Student: The target is a methyl-accepting transducer domain-containing protein from Hyphomicrobiales.

Target sequence: MRKIEASSSEVANIISVIDEIAFQTNLLALNAGVEAARAGEAGKGFAVVAQEVRELAQRSAKAAKEIKDLIRNSSVEVGTGVKLVSDTGEALTTISQFIVTMNQHMDSIATSAKEQSIGLAEVNTAVNQMQFLRGSGNRRQARQ

Starting antibody Fv, numbered sequentially along its heavy (H:) and light (L:) chains: VH: QVQLQHSGGGLEQPGGSLRISCAASGFSVDDYVMSWVRQAPGKGLQWVSTIIGWSGSTHYADSVRGRFTVSRDTSKNMVYLQMNSLRVEDTALYYCVKISAYSHFWGQGTLVTVSS VL: DIQMTQSPATLSVSPGETVTLSCRASQSVSDYLAWYRHKAGQAPMILVSGGSILQSGAPARFSGSGYGTEFTLTITSLQSEDFAVYYCLQYFSPRFTFGQGTKVEVK

This is the structural model for those sequences.
Amino acid sequence: MRKIEASSSEVANIISVIDEIAFQTNLLALNAGVEAARAGEAGKGFAVVAQEVRELAQRSAKAAKEIKDLIRNSSVEVGTGVKLVSDTGEALTTISQFIVTMNQHMDSIATSAKEQSIGLAEVNTAVNQMQFLRGSGNRRQARQ
Amino acid sequence: QVQLQHSGGGLEQPGGSLRISCAASGFSVDDYVMSWVRQAPGKGLQWVSTIIGWSGSTHYADSVRGRFTVSRDTSKNMVYLQMNSLRVEDTALYYCVKISAYSHFWGQGTLVTVSS
Amino acid sequence: DIQMTQSPATLSVSPGETVTLSCRASQSVSDYLAWYRHKAGQAPMILVSGGSILQSGAPARFSGSGYGTEFTLTITSLQSEDFAVYYCLQYFSPRFTFGQGTKVEVK
């Protein structure tokens, strides 16, 4: 994105130079036309050429302005793209933080599940021992 | 950064001569249209002369034609206005102006006073 | 020479108002038309070039429009520094000409 912006700026500078050339050519052609008019009949051919050169300069300036506008519109679109990329980067950073937090929660859940499993195994062992002692105790009471 | 620095203004007598100068920086005077514009006390802005950068062609207001000469020195990046046969009505604040298709830049001006 | 006629000659307005200044050329100047604000004791300040291109140092409240022979400068929400004389300049012909100026003064 930054390389595209730099190239657009360089092209805009070149177009500005073309605009300046067209502007100065327009001034020179008008001066040539005035001098042709001052020469009277002898200058009529030069007057026609001066007018044609002036019209060409004006058409060149218009074309340069159209290119400059196109480049500026492209620069605006690139700037919008840069902002969208930046916003996406921020969103990805936020998602990464959520993933880290989720991993921490999963580790805690896994630890708790392991502790519960160990606890359930201990309870199961104790229940089995109590059932054995009750069986043994019942036989002794029944005797006596 | 574009800068235009004036020098050479002052007091002269009618019929006298004075040269005022404009030192340019940040651009070449050969690449742009350079103009002199003046404002007499209590009056509006008046164009005086122009030198076209690419060609060196010069143009003058009728009121100064034949008396004033605009020129440039590419090696020093300077524009000059040589004012001969000065008249009281030439009294004014004189500005050097860079003129381009899309931007114009004005110097701060230099005062020329013509009085006996 | 191309004559540049500005109207009105004087405009009396209050701060905060929106005003429109006019500049008419005696023949087409394409879009080679500039607007200047000139406050006493200061160099003229360019506001607009190319008929409509706002200059980098000019406040956003200024806008220009026009092409050929009819041009306008609009000032929205006038500020105290805007009470000054405004000039249009044609730089289409090598013999540049200014309008006579429009004085904008406080009512």

Tutor: All the structures and outcomes here are unverified predictions from a structural model, not measurements.

Student: Would I regret ordering H:V33S, H:S57Y, H:A101I and L:F96W together?

Tutor: Probably; predicted binding gets far worse. In the starting design, our first parent, H:Val33 and H:Ala101 touch the target's Phe23, L:Phe96 touches its Leu27, and H:Ser57 grazes its Leu28. Three side chains grow, so crowding is possible, but the variant has no reliable pose to show it.

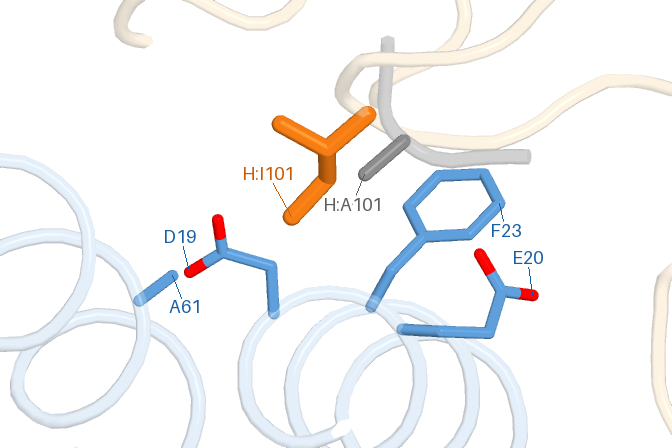
H:A101I near Glu20 and Phe23, with old side chains gray, new ones orange and target residues blue. These views use one predicted model apiece and draw its polar contacts as dashes; the text follows the consensus of the predictions, so the two can differ.

Student: Is binding better after H:Y32W, H:I99T, L:Y32F and L:S93E, or not?

Tutor: Not; it is predicted to be worse. The parent's H:Tyr32 rests on target Glu20, while H:Ile99 and L:Tyr32 meet Phe23. Threonine offers that ring less hydrophobic surface, but the variant's placement is too uncertain to blame any edit.

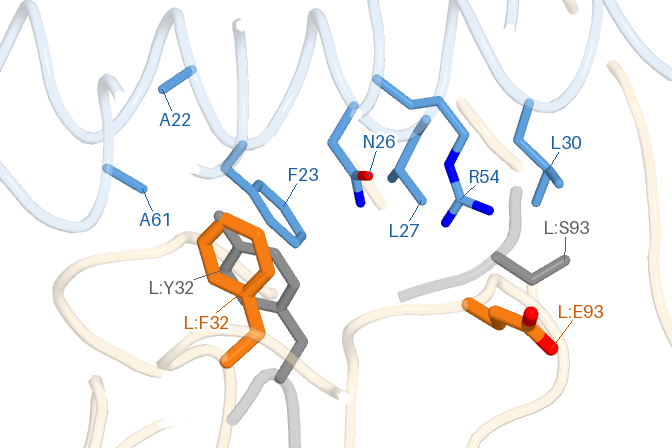
L:Y32F and L:S93E near target Phe23, Leu27 and Leu30.

Student: True or false: the H:D31E, L:S93K variant binds less tightly than the parent.

Tutor: True, as modelled. H:Asp31 hydrogen-bonds to target Gln24 through its backbone, and L:Ser93 brushes Leu27 and Leu30. Lysine may suit those leucines poorly, though no trustworthy pose emerges.

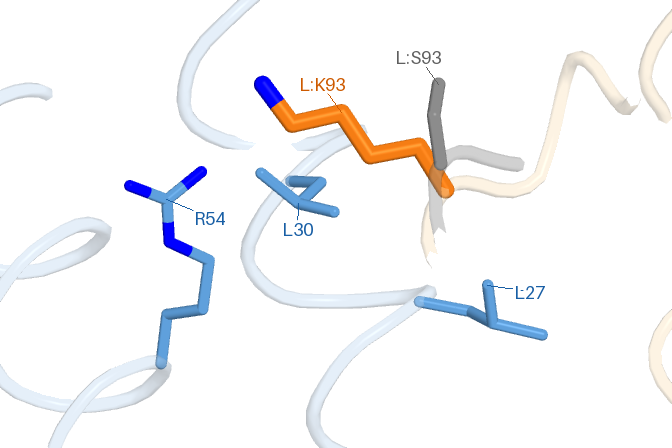
L:S93K laid onto the parent's pose, near target Leu27, Leu30 and Arg54.

Student: What verdict would you give H:S100F with L:S93V?

Tutor: Unfavourable; predicted binding goes down. Both serines sit at the edge of contact, H:Ser100 in CDR-H3 beside the target's Glu20 and Phe23. With the variant's pose unresolved, contacts cannot explain the loss.

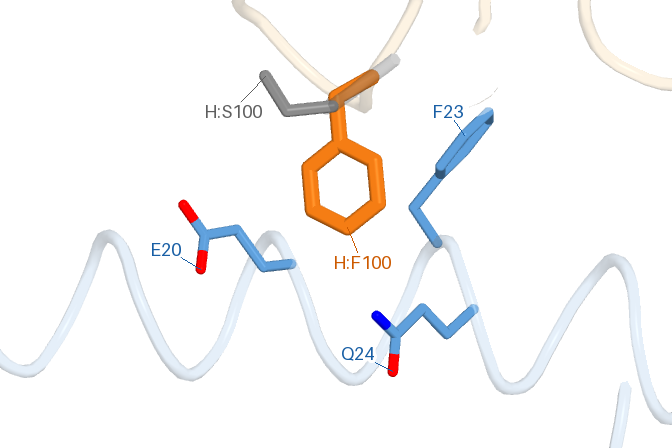
H:S100F near target Glu20, Phe23 and Gln24.

Student: Would I regret ordering H:Y102R with L:Y32W?

Tutor: No, predicted binding improves, and this becomes the parent. In CDR-H3, tyrosine's hydrogen bond to target Asp19 gives way to an arginine salt bridge. In CDR-L1, the tyrosine touched only Phe23, whereas tryptophan's broader ring also covers Ala22, Asn26, Gln58 and Ala61. Both look helpful, but they arrive together and the pose shifts, so neither gets sole credit.

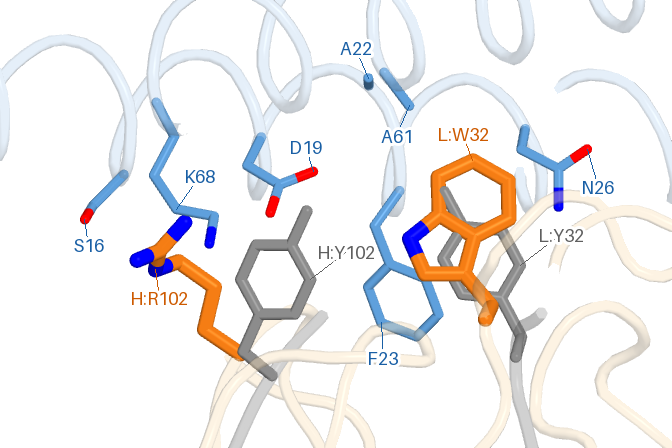
L:Y32W and H:Y102R near target Asp19, Phe23, Asn26 and Ala61.

Student: Is binding better after H:I99P and L:P94F, or not?

Tutor: Better, by prediction, and both carry forward. H:Pro99 keeps isoleucine's contact with target Phe23. In CDR-L3, the parent's L:Pro94 reaches only Leu27, while phenylalanine spans Leu27, Leu30 and Asn31. Covering those helix leucines plausibly outweighs the loss of H:Asp31's bond to Gln24.

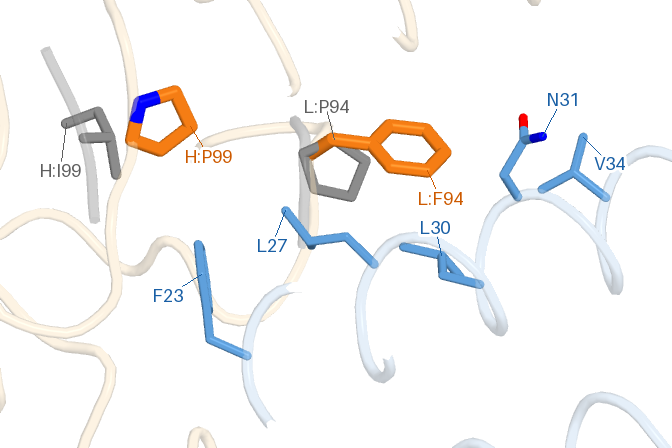
L:P94F and H:I99P near target Phe23, Leu27, Leu30 and Asn31.

Student: True or false: the H:W54Y, L:F94M variant binds less tightly than the parent.

Tutor: True; it is expected to bind much less tightly. H:Tyr54 touches target Leu28 as the tryptophan did. L:Met94 keeps Leu30 and Asn31 but loses Leu27, suggesting that a flexible chain covers this patch less well than a ring.

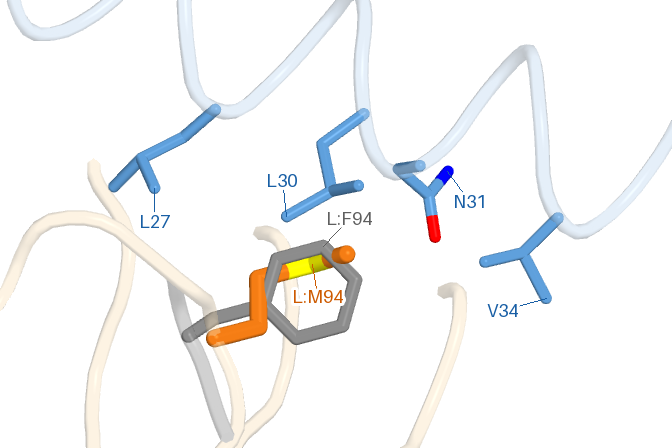
L:F94M near target Leu27, Leu30 and Asn31.

Student: What is your verdict on H:I52L, H:A101S, L:Y91F and L:F94P?

Tutor: Unfavourable; computed binding falls sharply. L:Pro94 holds only Leu30 of the target patch. H:Ser101 hydrogen-bonds to Asp19 but gives up alanine's packing and its backbone bond to Glu20. H:Leu52 moves from Asn31 to Leu27, and L:Phe91 stays on Phe23. The lost packing is a likely cost.

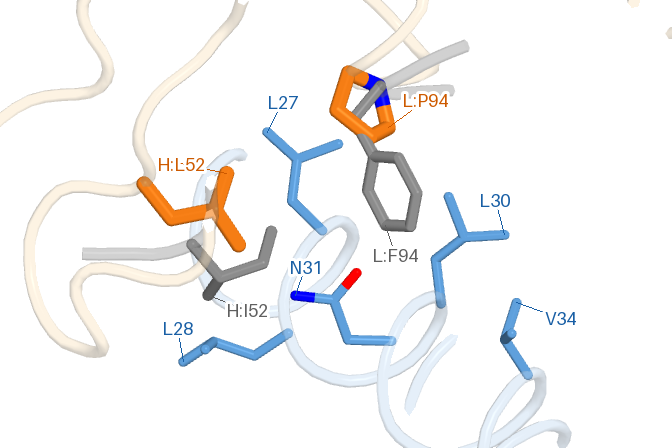
L:F94P and H:I52L near target Leu27, Leu30 and Asn31.

Student: Would I regret ordering H:H59R with L:I53T?

Tutor: Probably; predicted binding is much worse. In CDR-H2, H:His59 bonds to target Asn31 and lies against Val34. Arginine keeps the bond, loses Val34 and approaches the target's Arg38, so repulsion may drive the accompanying shift in pose. L:Thr53 loses only a faint contact with Lys68.

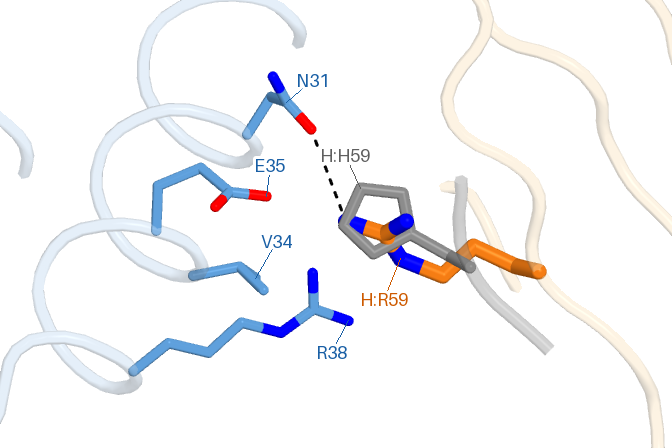
H:H59R near target Asn31, Val34 and Arg38.

Student: Is binding better after H:V33T and H:S100D, or not?

Tutor: No, it is modelled as far worse. H:Ser100's hydrogen bond to target Glu20 disappears, perhaps because aspartate would put two negative charges together. The antibody adopts a different pose, with H:Thr33 on Phe23 where valine met Leu27.

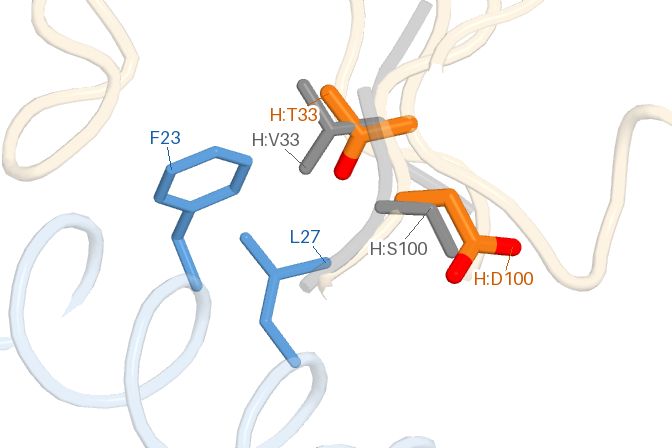
H:V33T and H:S100D near target Phe23 and Leu27, with the parent laid onto the new pose.

Student: True or false: the variant with H:H59Y, H:S100N, L:S30D and L:F92Y binds less tightly than the parent.

Tutor: True, and the predicted loss is large. L:Ser30 is peripheral, but the others hold hydrogen bonds to the target: H:His59 to Asn31, H:Ser100 to Glu20, and L:Phe92's backbone to Asn26 and Arg54. No dependable pose shows which survive.

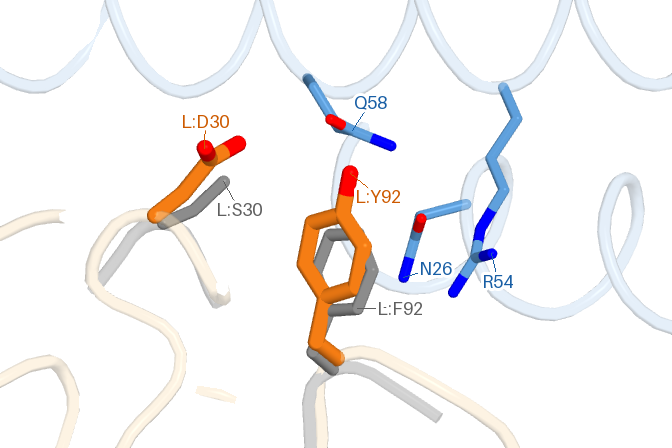
L:F92Y and L:S30D laid onto the parent's pose, near target Asn26, Arg54 and Gln58.

Student: What verdict would you give H:I52L with L:F94G?

Tutor: Unfavourable; expected binding drops steeply. Glycine has no side chain to replace the ring, and merely skims target Leu27 and Leu30. H:Leu52 again trades Asn31 for Leu27, and H:His59 loses its hold on Asn31 and Val34. That whole end of the interface seems to loosen.

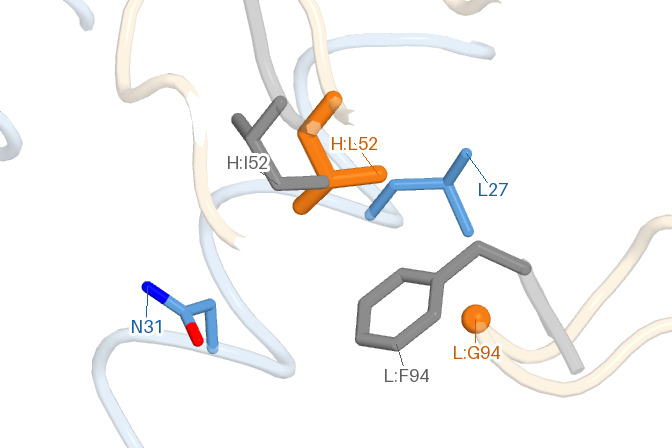
L:F94G and H:I52L near target Leu27 and Asn31, with the parent laid onto the new pose.

Student: Would I regret ordering H:Y32R, H:R102H, L:F92Y and L:F94L?

Tutor: Probably; the prediction is far worse. Mostly neutral histidine is a poor substitute in the salt bridge to target Asp19. The edits also alter the rings against Gln24, Arg54 and Leu27. The variant cannot be placed with confidence, so the cause stays open.

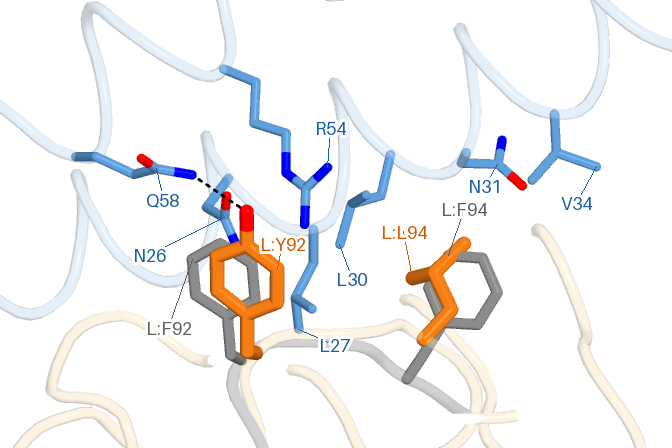
L:F92Y and L:F94L near target Leu27, Leu30, Arg54 and Gln58.

Student: Is binding better after H:I52T and H:A101V, or not?

Tutor: Not; computed binding is far worse. H:Ile52 touched target Asn31, while the shorter threonine makes no lasting contact. H:Val101 keeps Asp19 and Phe23 but loses the backbone bond to Glu20, possibly because its branched side chain fits less closely.

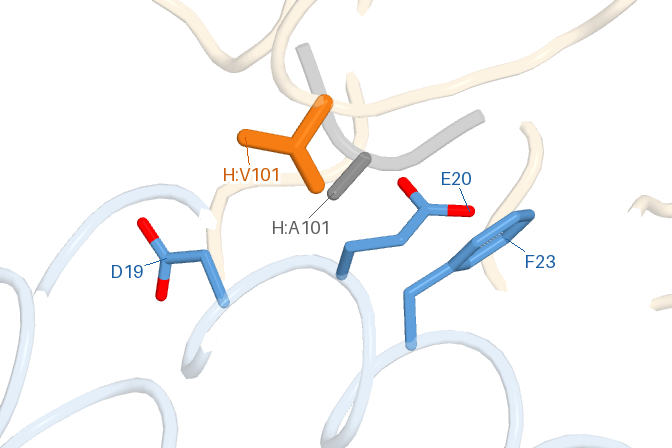
H:A101V near target Asp19, Glu20 and Phe23.

Student: True or false: the variant with H:S28T, H:S55E, H:S57D and L:I53T binds less tightly than the parent.

Tutor: False; it is predicted to bind more tightly, and becomes the parent. H:Asp57 keeps serine's hydrogen bond to target Asn31 and adds packing on Asn31 and Glu35, despite sharing Glu35's charge. Nearby, H:Ile52 gains Leu27 and Leu28. The other new residues make no steady contact, so a snugger CDR-H2 is a plausible but unproven reason.

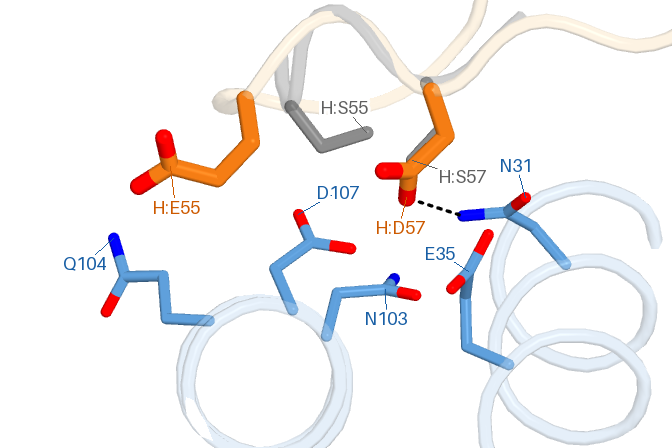
H:S57D and H:S55E near target Asn31 and Glu35, with the previous parent laid onto the new pose.

Student: What is your verdict on H:A101V with L:D31W?

Tutor: Unfavourable; predicted binding falls a long way. L:Asp31 only grazed target Lys65, and tryptophan lies against both Lys65 and Ala61. However, H:Val101 loses Phe23, though here it keeps the Glu20 bond. H:Arg102 also exchanges its Asp19 salt bridge for hydrogen bonds to Asn13 and Ser16. The added surface apparently cannot make up for this.

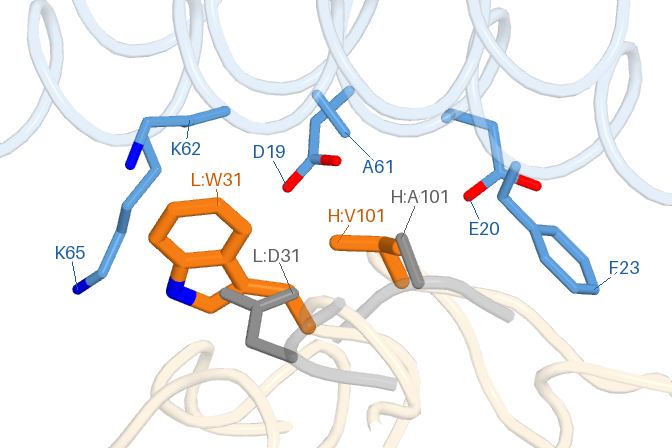
H:A101V and L:D31W near target Asp19, Phe23, Ala61 and Lys65.

Student: Would I regret ordering H:S100G with L:W32L?

Tutor: Probably; modelled binding gets worse. Glycine lacks the hydroxyl of H:Ser100, and the bond to target Glu20 goes. L:Leu32 keeps Phe23 but misses Asn26, Gln58 and Ala61, which tryptophan reached. Either loss could matter.

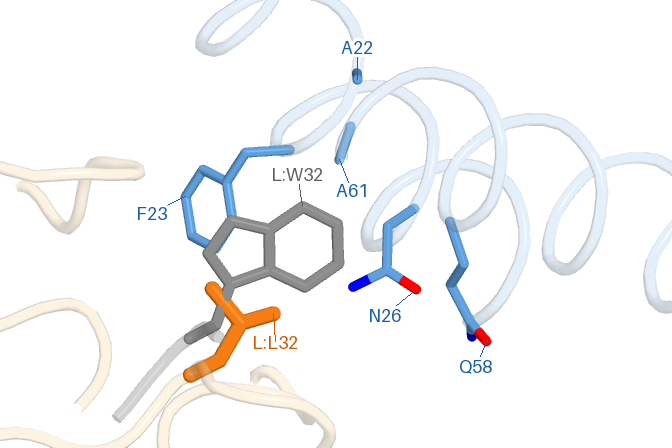
L:W32L near target Phe23, Asn26, Gln58 and Ala61.

Student: Which design is best overall?

Tutor: The one carrying H:S28T, H:S55E, H:S57D, H:I99P, H:Y102R, L:Y32W, L:I53T and L:P94F. It is predicted to bind far better than the start, with moderate confidence in its interface.

Its sequence: VH: QVQLQHSGGGLEQPGGSLRISCAASGFTVDDYVMSWVRQAPGKGLQWVSTIIGWEGDTHYADSVRGRFTVSRDTSKNMVYLQMNSLRVEDTALYYCVKPSARSHFWGQGTLVTVSS VL: DIQMTQSPATLSVSPGETVTLSCRASQSVSDWLAWYRHKAGQAPMILVSGGSTLQSGAPARFSGSGYGTEFTLTITSLQSEDFAVYYCLQYFSFRFTFGQGTKVEVK

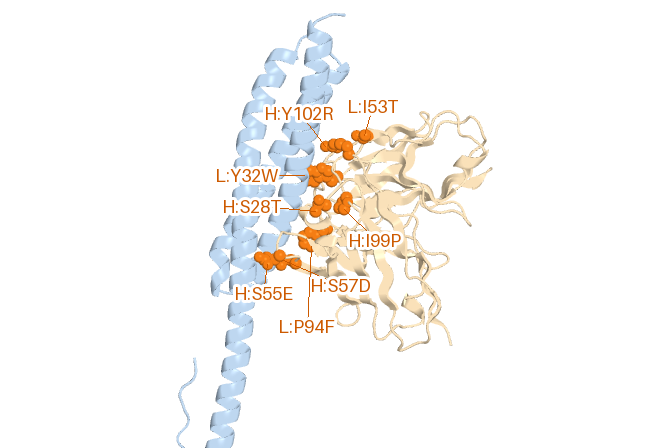
The final complex, with the target pale blue, the binder pale orange and changed side chains as orange spheres.

Student: So what does this target want from a binder?

Tutor: The predictions favour hydrophobic cover along its helix, with polar contacts at both ends. Target Phe23 takes L:Trp32, L:Tyr91, H:Pro99 and H:Ala101. The Leu27, Leu28 and Leu30 patch takes L:Phe94, H:Ile52 and H:Val33. Broad aromatic rings look best at L:32 and L:94.

At one end, the models favour H:Arg102 against target Asp19, with small H:Ser100 and the backbone of H:Ala101 bonding to Glu20. At the other, H:Asp57 and H:His59 bond to Asn31. Between them, L:Phe92's backbone holds Asn26 and Arg54.

They disfavour enlarging H:Ala101, replacing H:Ile52 or H:Ser100, giving up the rings at L:32 and L:94, and putting positive charge at H:59 near the target's Arg38. Since every variant combines edits, each of these preferences is an inference.